Nanobody variants against a DUF3597 domain-containing protein from Pseudomonadota

Target sequence: MDVVGKLEDLAARHPEKLNWKTSIVDLLKLLDLDSSPQARKELAGELGCPPEKMGDSAQMNTWLHKAVLQKLAENGGNVPPELLH

Starting nanobody, numbered sequentially along its chain: QVQLQESGGGLVQAGGSLRLSCAASGRGVRRMAFGWYRQAPGKEREFVATIGPQGRTNYADSVKGRFTISRDNAKNTVYLQMNSLKPEDTAVYYCAAVSIFDLILRGEFDEDKSYWGQGTQVTVSS

The predicted pose of the binder on its target:
């Protein structure tokens, strides 16, 4: 299964236009997950976000976007390396 | 570790209603998708309904309009309201949970990546 292809299909059916390739908020919305600041912090901690990034929303969000895509890849999907930056 | 416990099964007359509950406990259950599956004697387990972490639902065609899945995140409990029951709804009903990450890619609950309850018997008399 191609992770990008699956996510593009979901985005096409989503009532909002979601910039999931660049926005962690939009990626979480696409996955039917709580995207609030507190929920992002909780998920980042669960996925192993380094403590030095947890104190800065921009650093945490950048790390979290990559971590969520990596989690999808671990479950049998393929993710282009350029999205993991 | 996630644990699931179903309740609410029993004997009911055709045309009647029943509500099943599934109590979930464990890490990350608020981010999981839940589903109900059922298995009649001598048949393969079949999909009934799913509900996502934020409430997105899907139903098998055979139960649409009769069954409603819902969840209460404060209680970590998933419900299946079954109305207009038919003898063919007779089965053991299983609650299942899976990470939304697994569900999104596979489109279904995988036995190896899902948590399953013990099941609750529903019997619909004619």
């Amino acid at each position: 299964m191609d992770v990008v292809g699956k996510l593009e299909d979901l985005a096409a059916r989503h009532p909002e236009k979601l910039n999931w390739k660049t926005s962690i908020v939009d990626l979480l919305k696409l996955l039917d997950l709580d995207s609030s600041p507190q929920a992002r912090k909780e998920l980042a901690g669960e996925l192993g976000c380094p403590p030095e990034k947890m104190g800065d929303s921009a650093q945490m969000n950048t790390w979290l976007h990559k971590a969520v895509l990596q989690k999808l890849a671990e479950n049998g999907g393929n993710v282009p390396p350029e999205l993991l930056h | 570790q996630v644990q699931l416990q179903e309740s609410g099964g029993g004997l009911v007359q055709a045309g009647g209603s029943l509500r099943l509950s599934c109590a979930a406990s464990g890490r990350g259950v608020r981010r999981m998708a839940f589903g109900w599956y059922r298995q009649a004697p001598g048949k393969e387990r079949e999909f009934v309904a799913t509900i996502g972490p934020q409430g997105r639902t899907n139903y098998a065609d055979s139960v649409k309009g009769r069954f409603t899945i819902s969840r209460d995140n404060a209680k970590n409990t998933v419900y299946l309201q079954m109305n207009s029951l038919k003898p063919e709804d007779t089965a053991v009903y299983y609650c299942a949970a899976v990470s939304i990450f697994d569900l999104i890619l596979r489109g279904e609950f995988d036995e190896d990546k899902s948590y399953w309850g013990q099941g609750t018997q529903v019997t619909v008399s004619s």

All structures and binding effects here are predictions from modelled interfaces, not measurements.

Trial 1. Problem: Arg106, in the binder's CDR3 loop, hydrogen-bonds to the backbone of target Asn75. What happens when R106G removes its side chain? Solution: The calculation sees little difference, so the start remains the running best. Gly106 only grazes target Met1, but binder Lys113 now bonds to the Asn75 backbone, which may compensate.

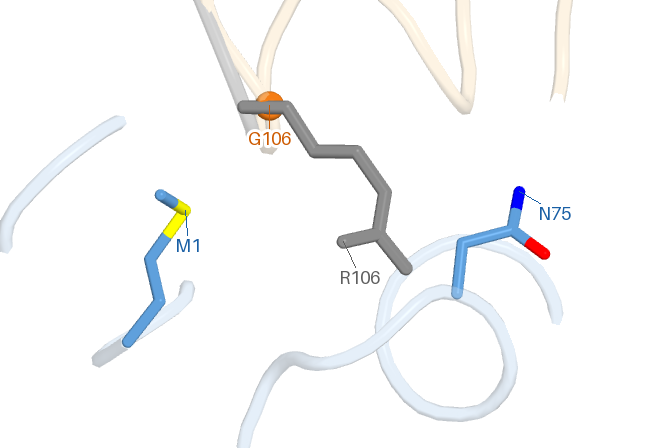
R106G near target Met1 and Asn75, with the old side chain in gray, the new residue in orange and target residues in blue. Here and below, any dashes link polar atoms that lie close in one sampled model; the text goes by what most predictions agree on, which may be fewer bonds.

Trial 2. Problem: Leu105 in CDR3 rests against target Val3, Leu72 and Asn75. Does moving its branch point with L105I matter? Solution: The mutation is a predicted gain and joins the running best. Ile105 lies against target Leu72 and Gly76. Size and hydrophobicity hardly change, so branching nearer the backbone probably suits this surface.

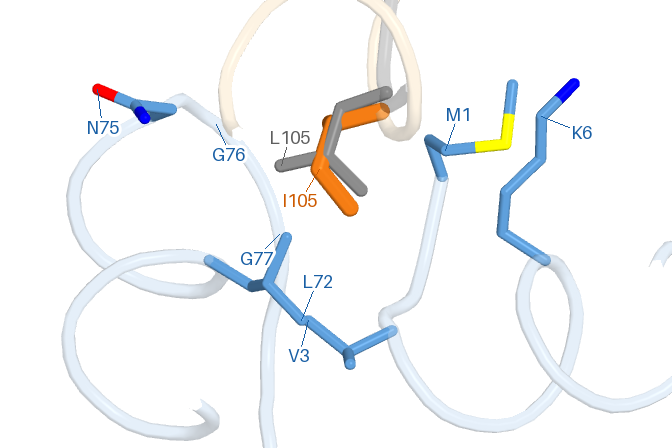
L105I with target Val3, Leu72, Asn75 and Gly76.

Trial 3. Problem: Gln54 in CDR2 lies along target Asp32, Leu33 and Asp34, hydrogen-bonding to Asp32 through its backbone. How does the aromatic Q54Y fare? Solution: It underperforms by a wide margin in silico and is dropped. The variant cannot be placed reliably, so its contacts are unknown. A rigid ring may be hard to accommodate where the backbones meet.

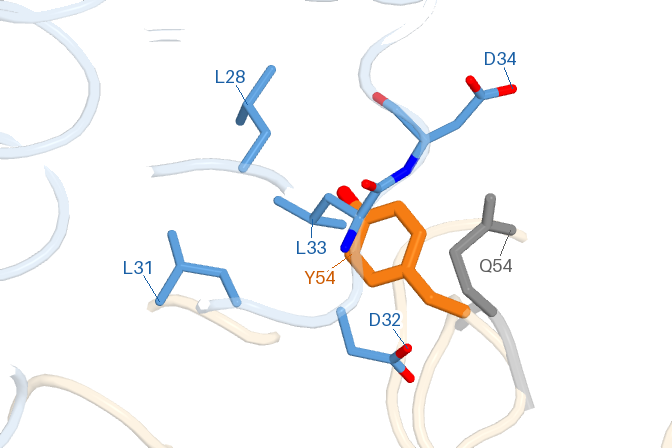
Q54Y laid onto the earlier design's pose, beside target Asp32, Leu33 and Asp34.

Trial 4. Problem: Gly52 in CDR2 just brushes target Asp32. What does adding an amide with G52N do? Solution: The calculation disfavors it, and glycine stays. Asn52 hydrogen-bonds to Asp32, but binder Ile104 loses contact with target Leu10. Making room for a side chain here may disturb packing elsewhere.

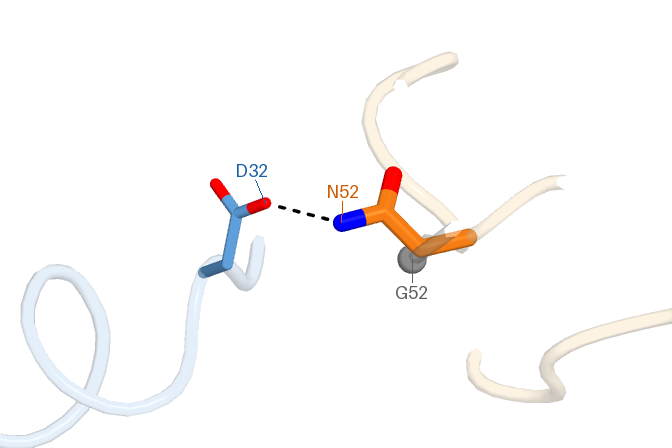
G52N beside target Asp32.

Trial 5. Problem: Ser99 in CDR3 has no consistent contact with the target. Will S99N make a difference? Solution: The prediction is essentially level, and serine is retained. Asn99 finds no lasting partner either. Elsewhere, the backbone of binder Gly55 bonds to target Asp32 and binder Phe101 meets target Val68, without evident benefit.

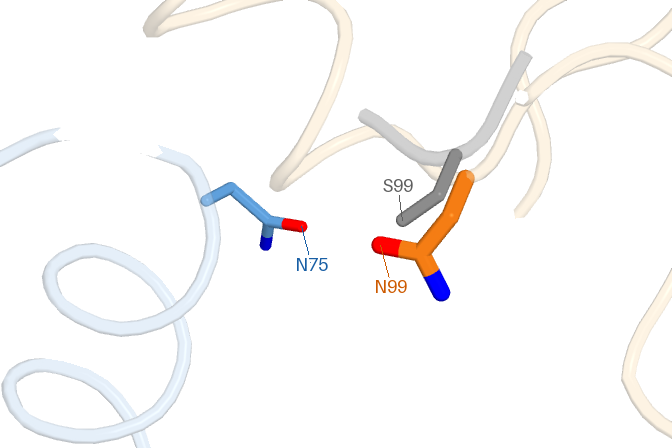
S99N shown with target Asn75.

Trial 6. Problem: Binder Gly52 still makes only glancing contact with target Asp32. What follows from placing a carboxylate there with G52D? Solution: The result is a predicted loss, and the running best stands. Asp52 sits near the like charge of Asp32, and the binder shifts. Binder Arg31, Gln54 and Ile104 lose their packing against target Leu33, Asp34 and Leu10, respectively. Repulsion may contribute, but neutral asparagine also underperforms, suggesting a need for glycine's size or flexibility.

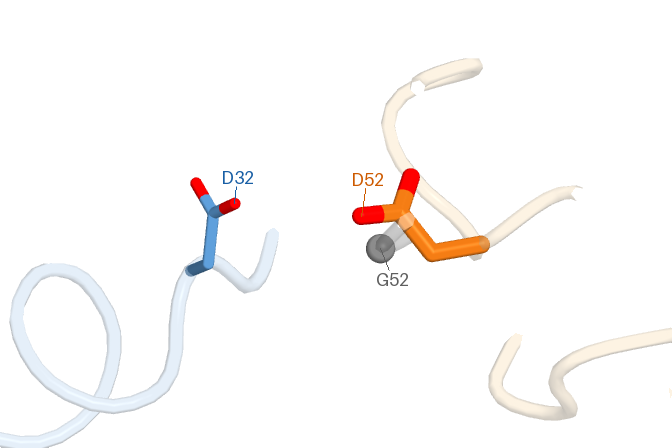
G52D beside target Asp32.

Trial 7. Problem: Gly107 in CDR3 has no regular partner on the target. What is the effect of a small polar side chain, G107S? Solution: Computed binding is about the same, so glycine remains. Ser107 hydrogen-bonds to target Lys6, perhaps doing little more than replacing bonds to water.

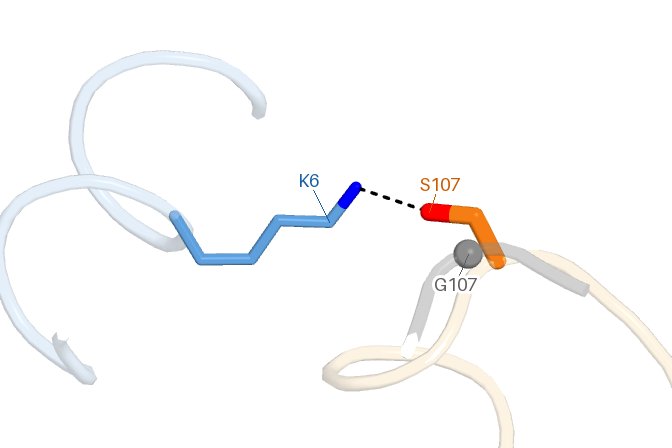
G107S beside target Lys6.

Trial 8. Problem: Pro53 in CDR2 sits against target Asp32 and Leu33. How does P53K, which offers a positive charge near that aspartate, compare? Solution: It is strongly disfavored by the calculation and set aside. No dependable binding arrangement emerges. Proline's ring may shape the loop in a way that flexible lysine cannot.

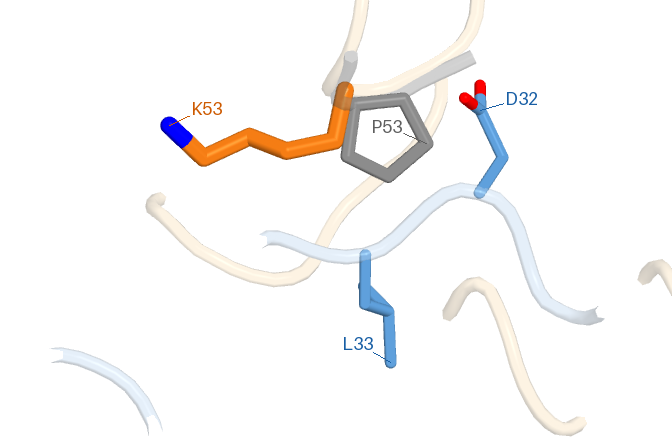
P53K with target Asp32 and Leu33.

Trial 9. Problem: Binder Gly107 makes no stable contact, though target Lys6 is within a side chain's reach. What does the acidic G107E bring? Solution: The variant ties in silico and is not kept. Glu107 leans on Lys6 and forms a salt bridge with it. As with serine, the cost of shedding water and restraining lysine may cancel the attraction.

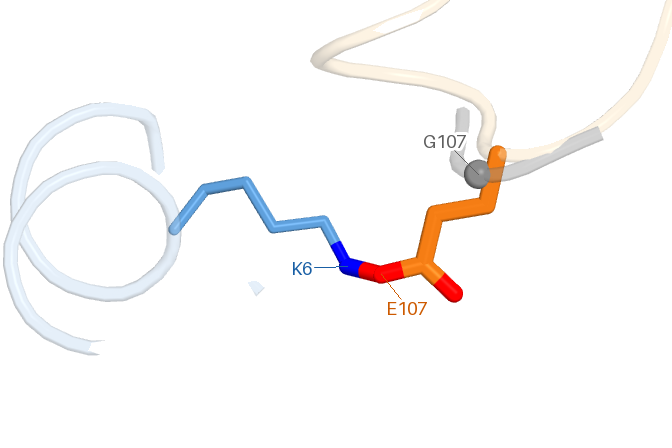
G107E beside target Lys6.

Trial 10. Problem: Ile100 in CDR3 makes hydrophobic contact with target Leu33. How does the site respond to the larger I100W? Solution: Tryptophan underperforms in silico, so isoleucine stays. The modelled placement is too uncertain for contacts to explain why, though the indole may exceed the available space.

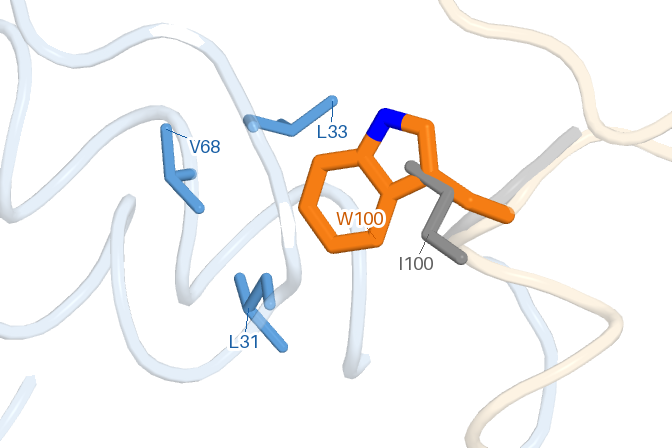
I100W with target Leu31, Leu33 and Val68.

Trial 11. Problem: Gly55 in CDR2 lightly touches target Asp32. Does a long, positive side chain, G55R, change anything? Solution: The predicted effect is neutral, leaving the running best unchanged. Arg55 also only skims Asp32. Opposite charges on neighboring residues do not guarantee a salt bridge.

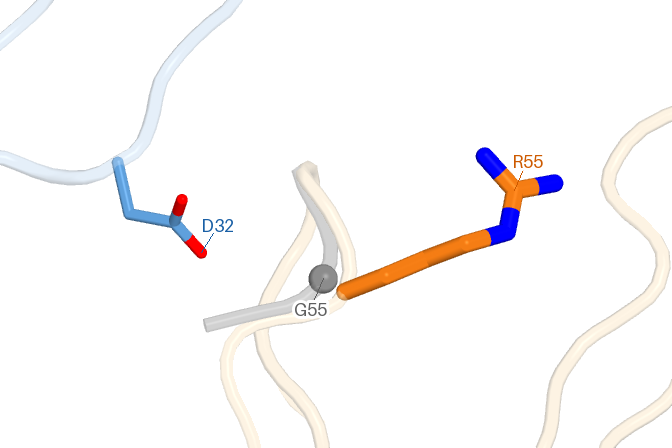
G55R beside target Asp32.

Trial 12. Problem: Binder Ile105 contacts target Leu72 and Gly76. What happens with I105T, which is smaller and carries a hydroxyl? Solution: The calculation rates the two about equally, and isoleucine is kept. Thr105 rests on target Leu72 and Asn75 and hydrogen-bonds to the latter's backbone. Threonine shares isoleucine's branching at the beta carbon, which leucine lacks, so shape may count for more than hydrophobicity here.

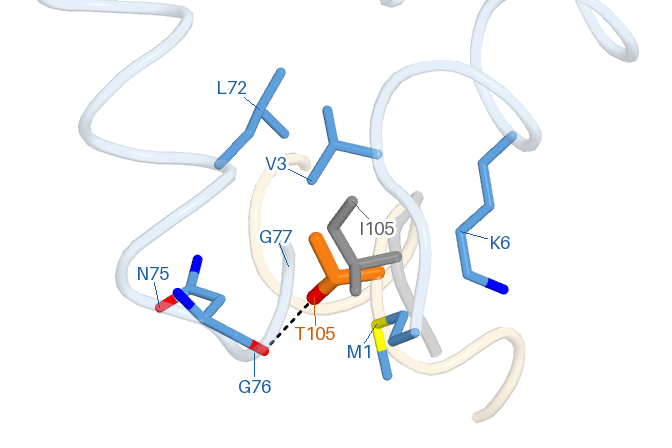
I105T with target Leu72, Asn75 and Gly76.

Trial 13. Problem: In the running best, Asp102 of CDR3 lies against target Asn75. What comes of exchanging its charge for a hydroxyl and a methyl with D102T? Solution: This is a large predicted gain, carried forward to give L105I+D102T. Thr102 hydrogen-bonds to Asn75, the backbone of binder Gly55 bonds to target Asp32, and binder Ile105 reaches target Lys6. A neutral hydroxyl is probably easier to bury than a carboxylate and may let both loops settle better.

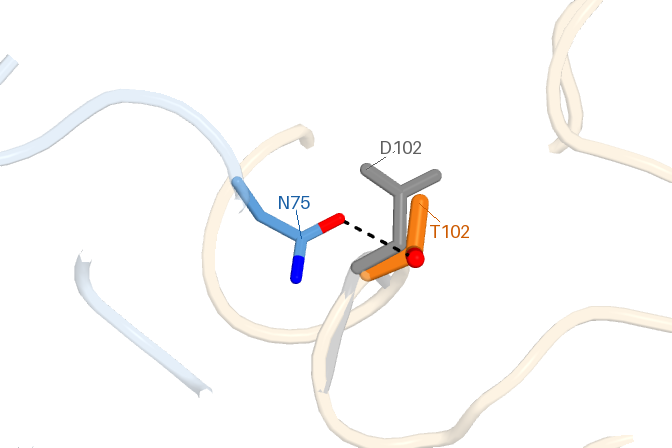
D102T beside target Asn75.

Trial 14. Problem: Ile104 in CDR3 nestles among target Leu10, Leu31 and Leu72. How does an aromatic ring, I104Y, do in this cluster? Solution: A large predicted loss rules it out. Tyr104 keeps Leu10 and Leu31 but loses Leu72. The ring is probably too bulky, and its hydroxyl may be poorly served by nonpolar neighbors.

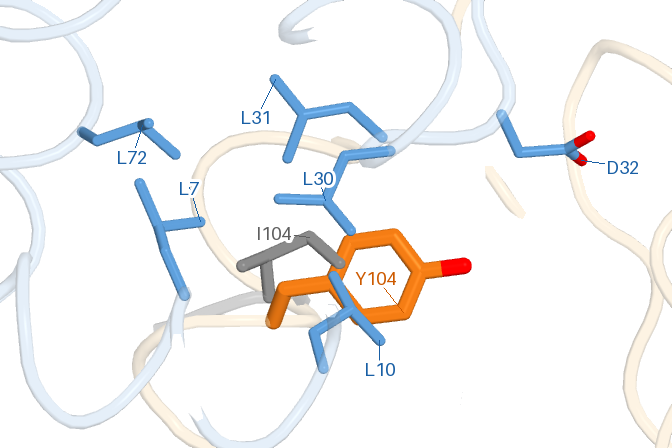
I104Y with target Leu7, Leu10, Leu31 and Leu72.

Trial 15. Problem: Binder Arg106 now has only marginal contact with target Asn75. What does the shorter, ring-shaped R106H do? Solution: It is disfavored by the calculation, and arginine remains. His106 bonds to the Asn75 backbone, and the backbone of binder Ile105 bonds to target Lys6. However, binder Gln54 and Gly55 give up backbone hydrogen bonds to target Asp32, and binder Arg56 loses its bond to the backbone of target Leu30. The new CDR3 contacts seem to come at CDR2's expense.

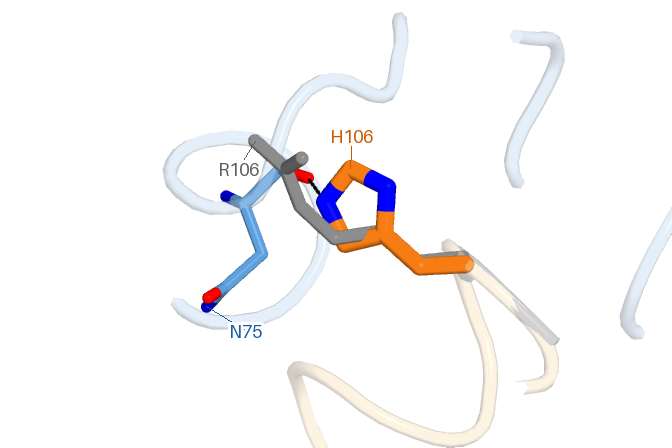
R106H beside target Asn75.

Trial 16. Problem: Binder Ile104 still touches target Leu10, Leu31 and Leu72. What if I104V trims it by one carbon? Solution: Valine outperforms in silico, making L105I+D102T+I104V the running best. Val104 meets the same leucines, so the contacts alone do not explain the gain. Taken with the tyrosine result, it suggests a snug site that prefers a compact side chain.

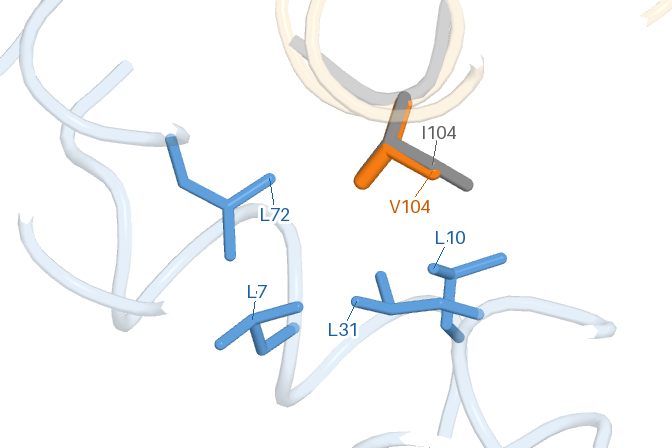
I104V with target Leu7, Leu10, Leu31 and Leu72.

Trial 17. Problem: Binder Gln54 retains its backbone bonds to target Asp32 and its packing from Asp32 to Asp34. How does Q54Y fare with Thr102 and Val104 now in the binder? Solution: Again it underperforms heavily in silico and is discarded. Its position on the target is once more uncertain. The repeat suggests a difficulty local to CDR2 that the CDR3 mutations do not relieve.

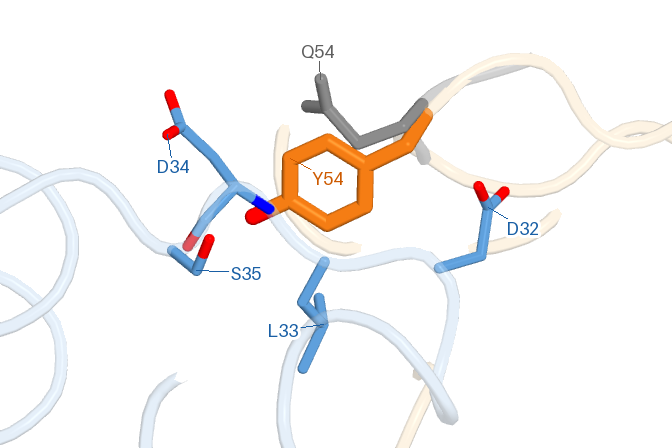
Q54Y laid onto the earlier design's pose, beside target Asp32, Leu33, Asp34 and Ser35.

Trial 18. Problem: With binder Gln54 bonded to target Asp32 and lying along Leu33 and Asp34, what is the effect of Q54L, similar in size but nonpolar? Solution: The calculation disfavors it, so glutamine stays. Leu54 preserves the packing and some hydrogen bonding to Asp32, but the bond between their backbones disappears. Binder Gly55 also loses its bond to Asp32, and binder Arg56 its bonds to the backbones of target Lys29 and Leu30. Slender, polar glutamine may support this network better than leucine or tyrosine.

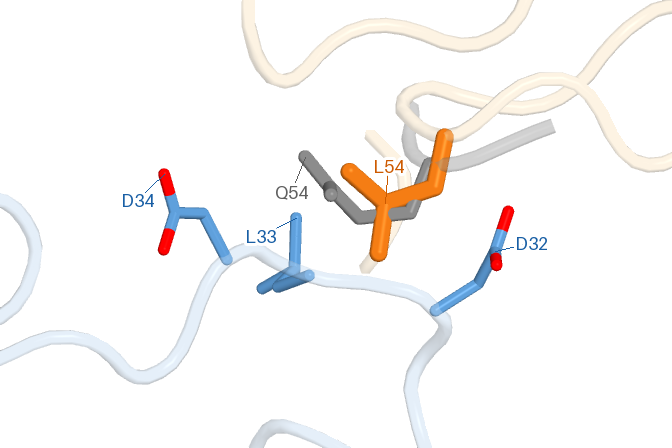
Q54L with target Asp32, Leu33 and Asp34.

The best design overall is D102T+I104V+L105I, which far outperforms the start in silico, with an interface predicted at moderate confidence. Its sequence is: QVQLQESGGGLVQAGGSLRLSCAASGRGVRRMAFGWYRQAPGKEREFVATIGPQGRTNYADSVKGRFTISRDNAKNTVYLQMNSLKPEDTAVYYCAAVSIFTLVIRGEFDEDKSYWGQGTQVTVSS

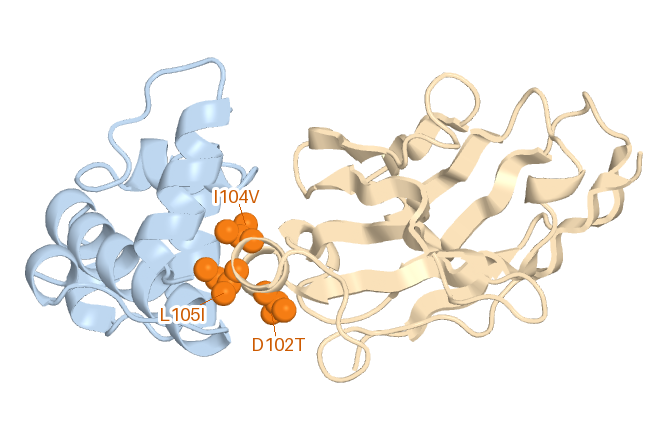
The whole final complex, with the target in pale blue, the binder in pale orange and the side chains of D102T+I104V+L105I as orange spheres.

Against this target, the predictions favor compact, beta-branched side chains at three CDR3 positions: neutral threonine at 102 to hydrogen-bond with target Asn75, valine at 104 among target Leu10, Leu31 and Leu72, and isoleucine or threonine at 105 against Leu72. Beside them, binder Ile100 covers target Leu33. Binder Phe101 spans target Leu31, Leu33, Lys71 and Leu72, and Arg31 in CDR1 forms a salt bridge with target Glu46, although no trial tests either position.

In CDR2, the predictions favor keeping Gly52, Pro53 and Gln54, which appear to hold the binder's backbone against the target loop from Asp32 to Asp34, supported by hydrogen bonds from binder Gly55 and Arg56. They argue against the large aromatics tried at binder positions 54, 100 and 104, as well as asparagine or aspartate at 52, lysine at 53, leucine at 54 and histidine at 106. Polar or charged replacements at 55, 99 and 107 bring no predicted benefit, even where they add a hydrogen bond or salt bridge.